Side chains at the interface of a phasin minibinder

The target, a phasin family protein: MDVMTDQIWTNLADNAQKALEPVSKLNELFVANLQKVAEFQMDALKSYADLASSQFTALTEIHDADSLKDFLTRQTEVAGELSQKIMEDLRTLGEMGSEFREEVTKVMEEVRETVTDGNDTEKAA

The starting design, a 77-residue minibinder: VSEELIARIVSKNMSQFSLLLQDVFRALDAVADAAVNGPDGDATLRRAIDDAEDALDKHVRVAKEGKAEVEEVERNN

Predicted complex (target, then binder):
Amino acid sequence: MDVMTDQIWTNLADNAQKALEPVSKLNELFVANLQKVAEFQMDALKSYADLASSQFTALTEIHDADSLKDFLTRQTEVAGELSQKIMEDLRTLGEMGSEFREEVTKVMEEVRETVTDGNDTEKAA
Amino acid sequence: VSEELIARIVSKNMSQFSLLLQDVFRALDAVADAAVNGPDGDATLRRAIDDAEDALDKHVRVAKEGKAEVEEVERNN
Repeated sequence: MDVMTDQIWTNLADNAQKALEPVSKLNELFVANLQKVAEFQMDALKSYADLASSQFTALTEIHDADSLKDFLTRQTEVAGELSQKIMEDLRTLGEMGSEFREEVTKVMEEVRETVTDGNDTEKAA
Repeated sequence: VSEELIARIVSKNMSQFSLLLQDVFRALDAVADAAVNGPDGDATLRRAIDDAEDALDKHVRVAKEGKAEVEEVERNN
């Protein structure tokens, strides 16, 4: 009785400890990804705000037909710049999400292998 | 070209520009959220790209229409 009960408690403790390690790893991955995405989003917002500010500043230059036409021409140029920037930024965020999912998958595979190895070692013992 | 025409074209253009900025900020926020949360990232990214492209096309169209309108008024003078 005592030997079987001791082995059951030892196996439970080992499996619980192995299960807790990946929770810490996953938490570290979630925090790191959140920080990376937040920093990128803030930098992107700053870039868009700078472009928007240039257009609001340009409003003060409009006083006749020629300056209005210049403003509208400049806006199409700014729209092209903004289009390139946001398309690049959205793709970069998508890549960050894909990389995060891959990292999570790797941790989950390590957990599966560790639990399997622990069970195999216990059996052999 | 009257002050009233200038004011109308500028007001229309800046109204569309404000809508563009809203759509850009929403697209960035939606894709950033999907990058953190994960599970539907591809669909979210595709929708955000399409919405951003549509908003940019509308802004460019409004600017080009404003320029063409000014040029037509000048031609009739």

Two binder helices lie against a largely helical, nonpolar surface. The site runs from the target's Ile62, Leu68 and Leu72, past Tyr48 and Ile86, to Leu90, Leu93 and Val37. All structures and binding effects here are computed estimates that only experiments could confirm.

1. Binder Ile9, in the first helix, rests against target Leu68. What does I9M do? Prediction: The variant is inferior by the score and has no reliable pose. Flexible methionine may fit less snugly than branched isoleucine. The starting design remains the current lead.

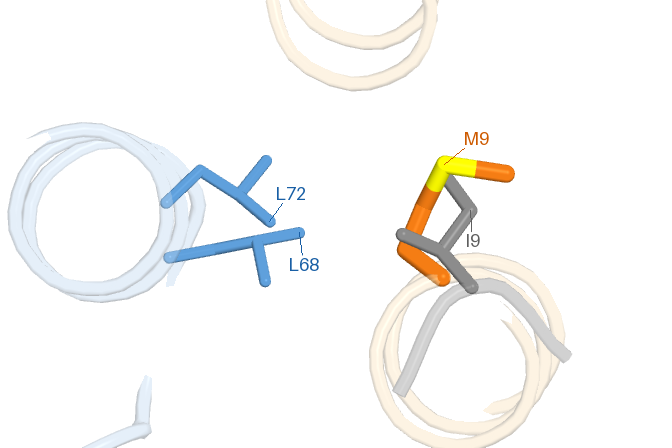
I9M beside target Leu68 and Leu72, with the old side chain gray, the new one orange and target residues blue. Only one of the repeated predictions is pictured each time, with dashes for its possible hydrogen bonds; the text counts only contacts that most of the models share.

2. Binder Val36 meets target Leu34 and Val37 at the first helix's far end. How does V36Y fare? Prediction: A weaker binder is expected, and its placement is uncertain. The ring may be too bulky here.

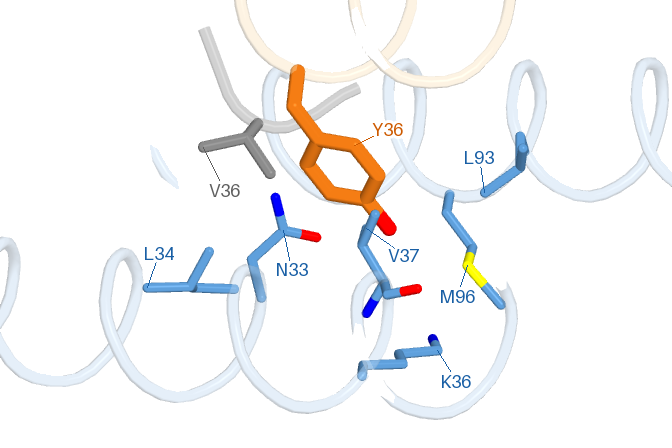
V36Y laid onto the earlier pose, near target Leu34 and Val37.

3. Binder Phe17 lies against target Ala52, Gln55 and Phe56. What follows from F17E? Prediction: The variant is far inferior by the score, with no dependable pose. Losing the ring and bringing charge into a mostly nonpolar patch are both probably costly.

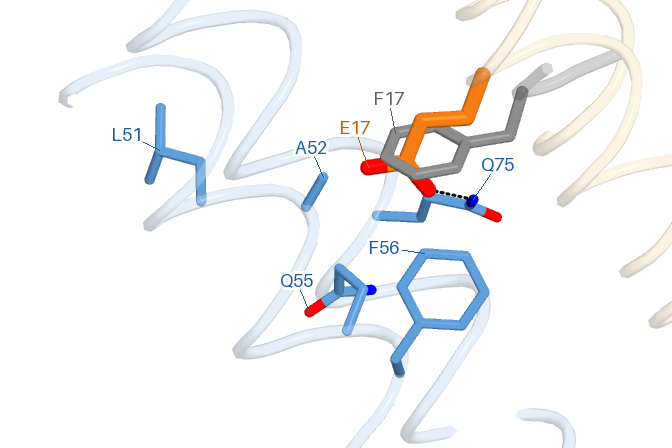
F17E with target Ala52, Gln55 and Phe56.

4. Binder Val24 sits against target Tyr48 and Ile86. What about V24R? Prediction: Binding is expected to weaken, and the docking is unresolved. A long, charged side chain likely suits this hydrophobic spot poorly.

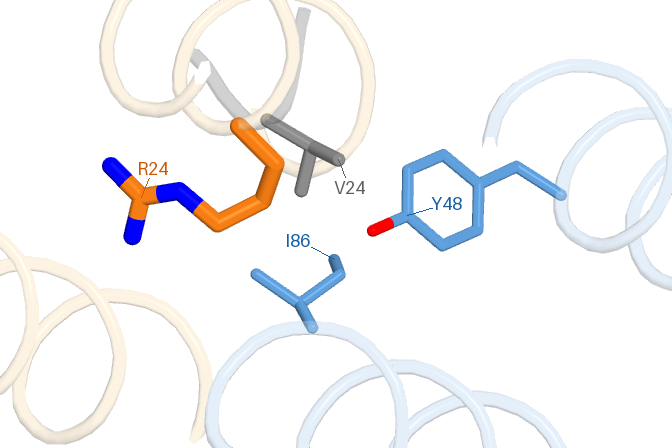
V24R with target Tyr48 and Ile86.

5. Binder Asp42, in the second helix, forms a salt bridge with target Arg101. What happens when D42K reverses its charge? Prediction: The variant is superior by the score and becomes the current lead. Lys42 makes no lasting target contact. Binder Val36 and Ala63 pick up target Phe30 and Gln75, respectively, while binder Leu21 and Leu28 lose contacts. These changes do not clearly explain the gain.

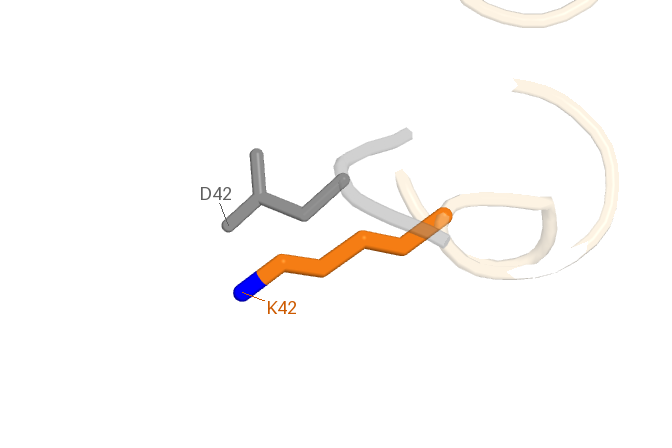
D42K, with the old binder laid onto the new pose and no target residue close enough to draw.

6. Binder Glu74 touches target Ala65 and pairs with Lys69, but lies near the like-charged Asp66. How does E74R fare? Prediction: A much weaker binder is expected, with no trustworthy pose. Repulsion from target Lys69 may outweigh any attraction to Asp66.

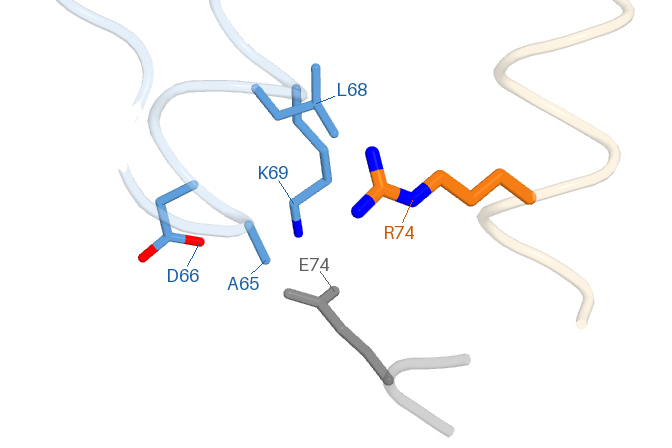
E74R laid onto the earlier pose, near target Asp66 and Lys69.

7. Binder Ile49 contacts target Leu90. Does I49L matter? Prediction: The score is essentially unchanged, so the current lead keeps isoleucine. Leucine makes the same contact, suggesting that either shape serves.

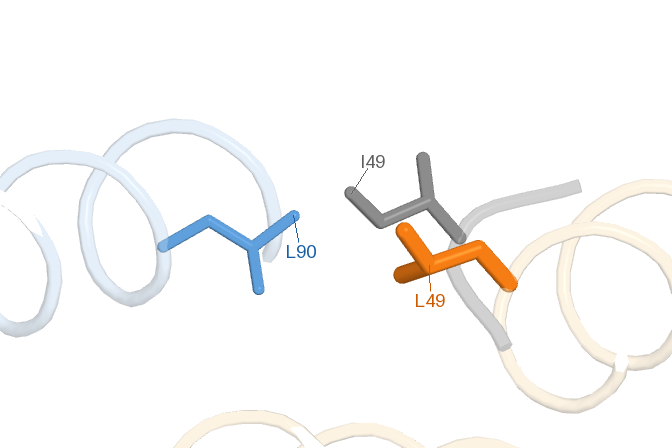
I49L beside target Leu90.

8. Binder His59 lies against target Gln75 and hydrogen-bonds to it. What does H59F do? Prediction: The variant is expected to be a stronger binder and takes over as the current lead. Phe59 reaches target Val78 and Ala79 as well as Gln75. Broader nonpolar packing apparently outweighs the lost hydrogen bond.

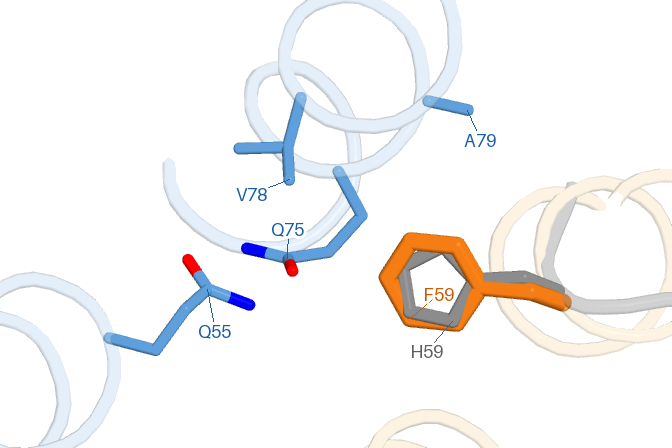
H59F with target Gln75, Val78 and Ala79.

9. Binder Asn13 only grazes target Phe71, Leu72 and Gln75, while binder Asp29 hydrogen-bonds to target Gln41. What comes of N13F/D29N? Prediction: The pair is superior by the score, and both substitutions carry forward. Phe13 fits against the residues that asparagine skimmed, and Asn29 keeps the hydrogen bond. Filling that patch is a plausible cause, though this variant alone cannot separate the substitutions.

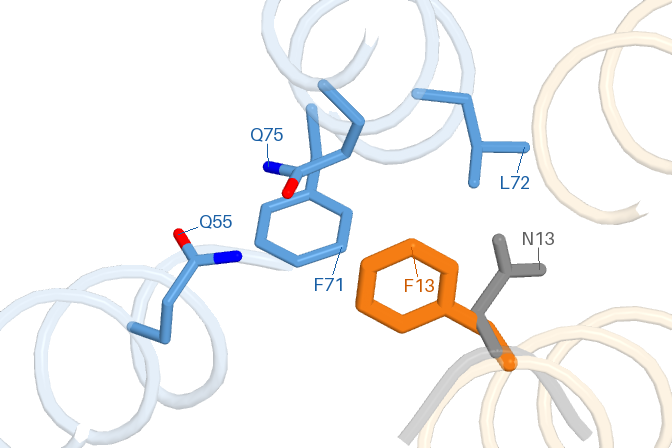
N13F with target Phe71, Leu72 and Gln75.

10. Binder Ala32 touches target Gln41 and Leu93, and binder Ala35 makes a backbone hydrogen bond to target Asn33. How does A32I/A35G fare? Prediction: Weaker binding is expected, so neither is kept. Ile32 adds target Val37, but Gly35 loses the hydrogen bond and only brushes target Gly97, Phe100 and Arg101. Glycine may loosen the helix, or isoleucine may crowd its neighbors.

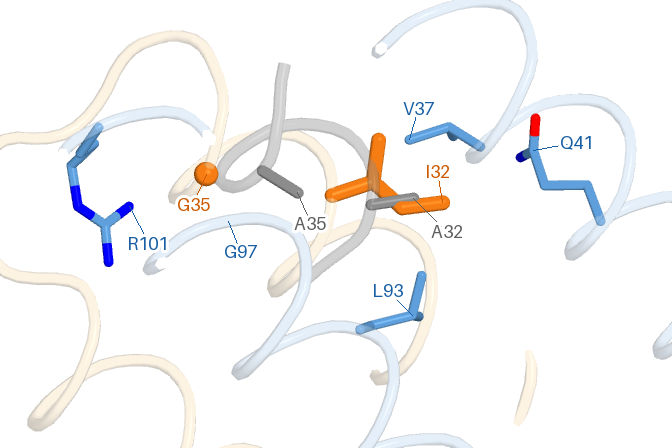
A32I/A35G with target Val37, Gln41, Leu93, Gly97 and Arg101.

11. Binder Asn29 hydrogen-bonds to target Gln41. What if N29D restores aspartate? Prediction: The variant is about level by the score, and Asn29 stays. Asp29 hardly reaches Gln41, so that bond seems to matter little. This points to Phe13 as the source of the gain in variant 9.

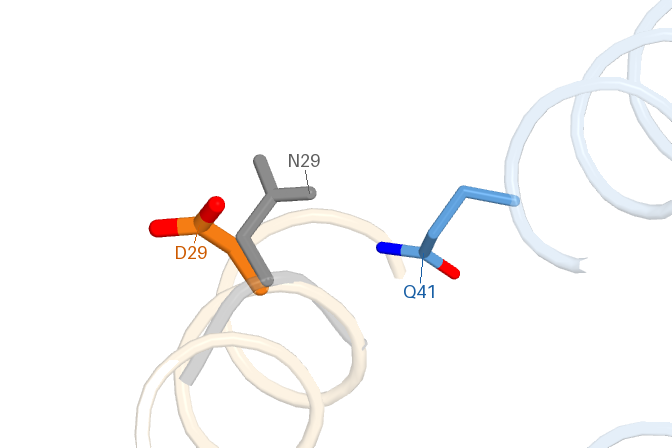
N29D beside target Gln41.

12. Binder Leu56 nestles among target Ala79, Leu82, Ser83 and Ile86. What is the effect of L56F? Prediction: This variant is inferior by the score. Phe56 has the same partners, but contacts slip elsewhere, including binder Val10 with target Ile62 and binder Leu45 with target Leu90. The ring may overfill a space that leucine already fits.

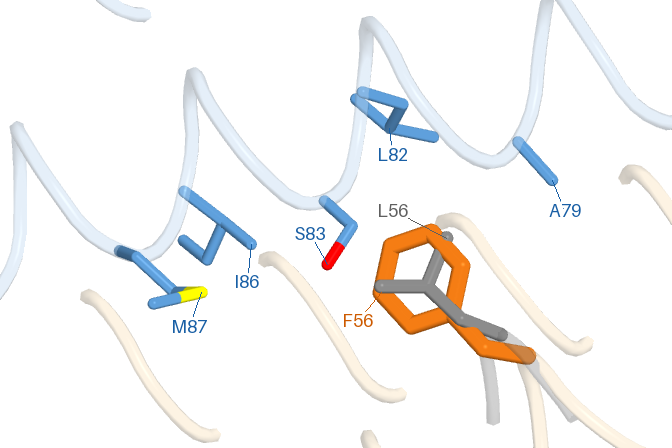
L56F among target Ala79, Leu82, Ser83 and Ile86.

13. Binder Phe13 covers target Phe71, Leu72 and Gln75, and binder Leu28 contacts target Tyr48, Asp89, Leu90 and Leu93. Where does F13Y/L28P lead? Prediction: The variant is expected to be a far weaker binder. Tyr13 gains hydrogen bonds to target Gln55 and Gln75, but Pro28 gives up leucine's packing and merely grazes target Gln41. Proline disrupts helices and is the likelier cause, although tyrosine is not tested alone.

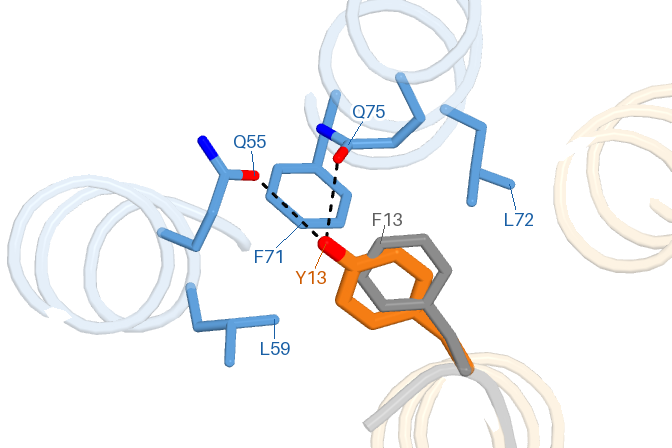
F13Y with target Gln55, Leu59, Phe71, Leu72 and Gln75.

14. Binder Asn29 bonds to target Gln41, and binder Phe59 rests on target Gln75 and Ala79. What does the double reversion N29D/F59H do? Prediction: By the score, it is far inferior. Asp29 again scarcely meets Gln41, while His59 recovers its hydrogen bond to Gln75 but loses the packing. Since N29D alone changes little, losing Phe59 is probably responsible, in agreement with variant 8.

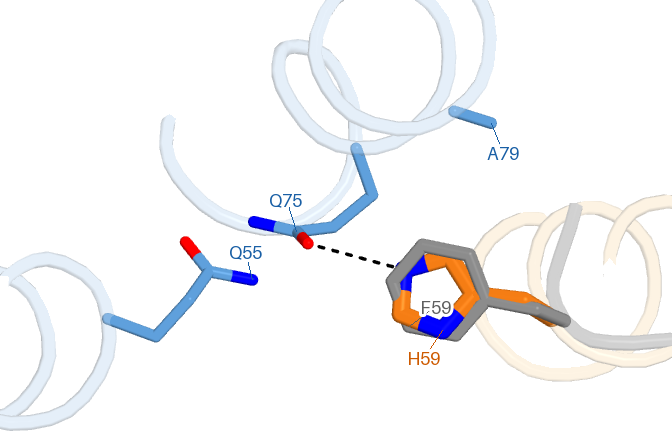
F59H with target Gln55, Gln75 and Ala79.

15. Binder Ala63 also touches target Gln75. What happens with A63E? Prediction: Much weaker binding is expected. The pose shifts, Glu63 finds no consistent partner, and binder Ile6 and Val10 leave target Leu68 and Ile62. There may be no room for a larger, charged residue in the original arrangement.

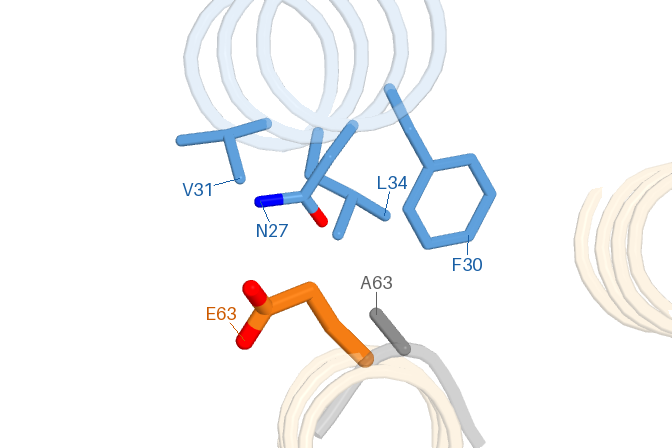
A63E, with the old binder laid onto the new pose, near target Asn27, Phe30, Val31 and Leu34.

16. Binder Val31 meets target Leu90 and Leu93, and binder Glu53 lies along target Met87. How does V31I/E53D fare? Prediction: The pair is far inferior by the score. Ile31 keeps both partners, Asp53 has no stable target contact, and binder Val10, Ala32 and Val36 lose contacts. Aspartate's shorter reach and poorer helix propensity could be responsible, as could isoleucine's extra bulk.

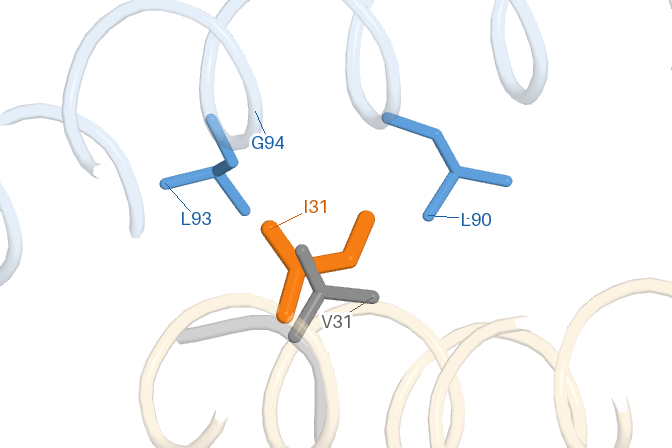
V31I with target Leu90, Leu93 and Gly94.

The best design is variant 9, which carries N13F/D29N/D42K/H59F. It is far superior to the start by the score, and its interface is predicted with confidence.

Its sequence: VSEELIARIVSKFMSQFSLLLQDVFRALNAVADAAVNGPDGKATLRRAIDDAEDALDKFVRVAKEGKAEVEEVERNN

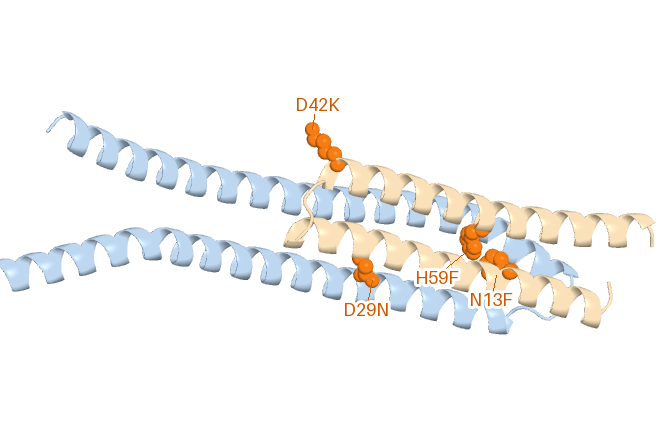
The final complex, with the target pale blue, the binder pale orange and side chains that differ from the start as orange spheres.

The predictions favor a long hydrophobic face on two intact helices. Phenylalanine suits binder positions 13 and 59, around target Phe71, Leu72, Gln75 and Ala79, and position 17, against target Ala52 and Gln55. Aliphatic residues are favored at binder Ile9, Val24, Val36 and Leu56, where the longer or bulkier replacements score worse. Binder Leu28 and Val31 cover target Leu90 and Leu93, and position 49 accepts isoleucine or leucine.

Among polar positions, the predictions favor binder Glu74 opposite target Lys69, and lysine over aspartate at binder position 42, for unclear reasons. Binder position 29 takes asparagine or aspartate. They disfavor charge at binder positions 17, 24 and 63, and trading the packing of Phe59 for a hydrogen bond. Less certainly, since the evidence comes from paired substitutions, they argue against proline or glycine in the first helix and against shortening binder Glu53.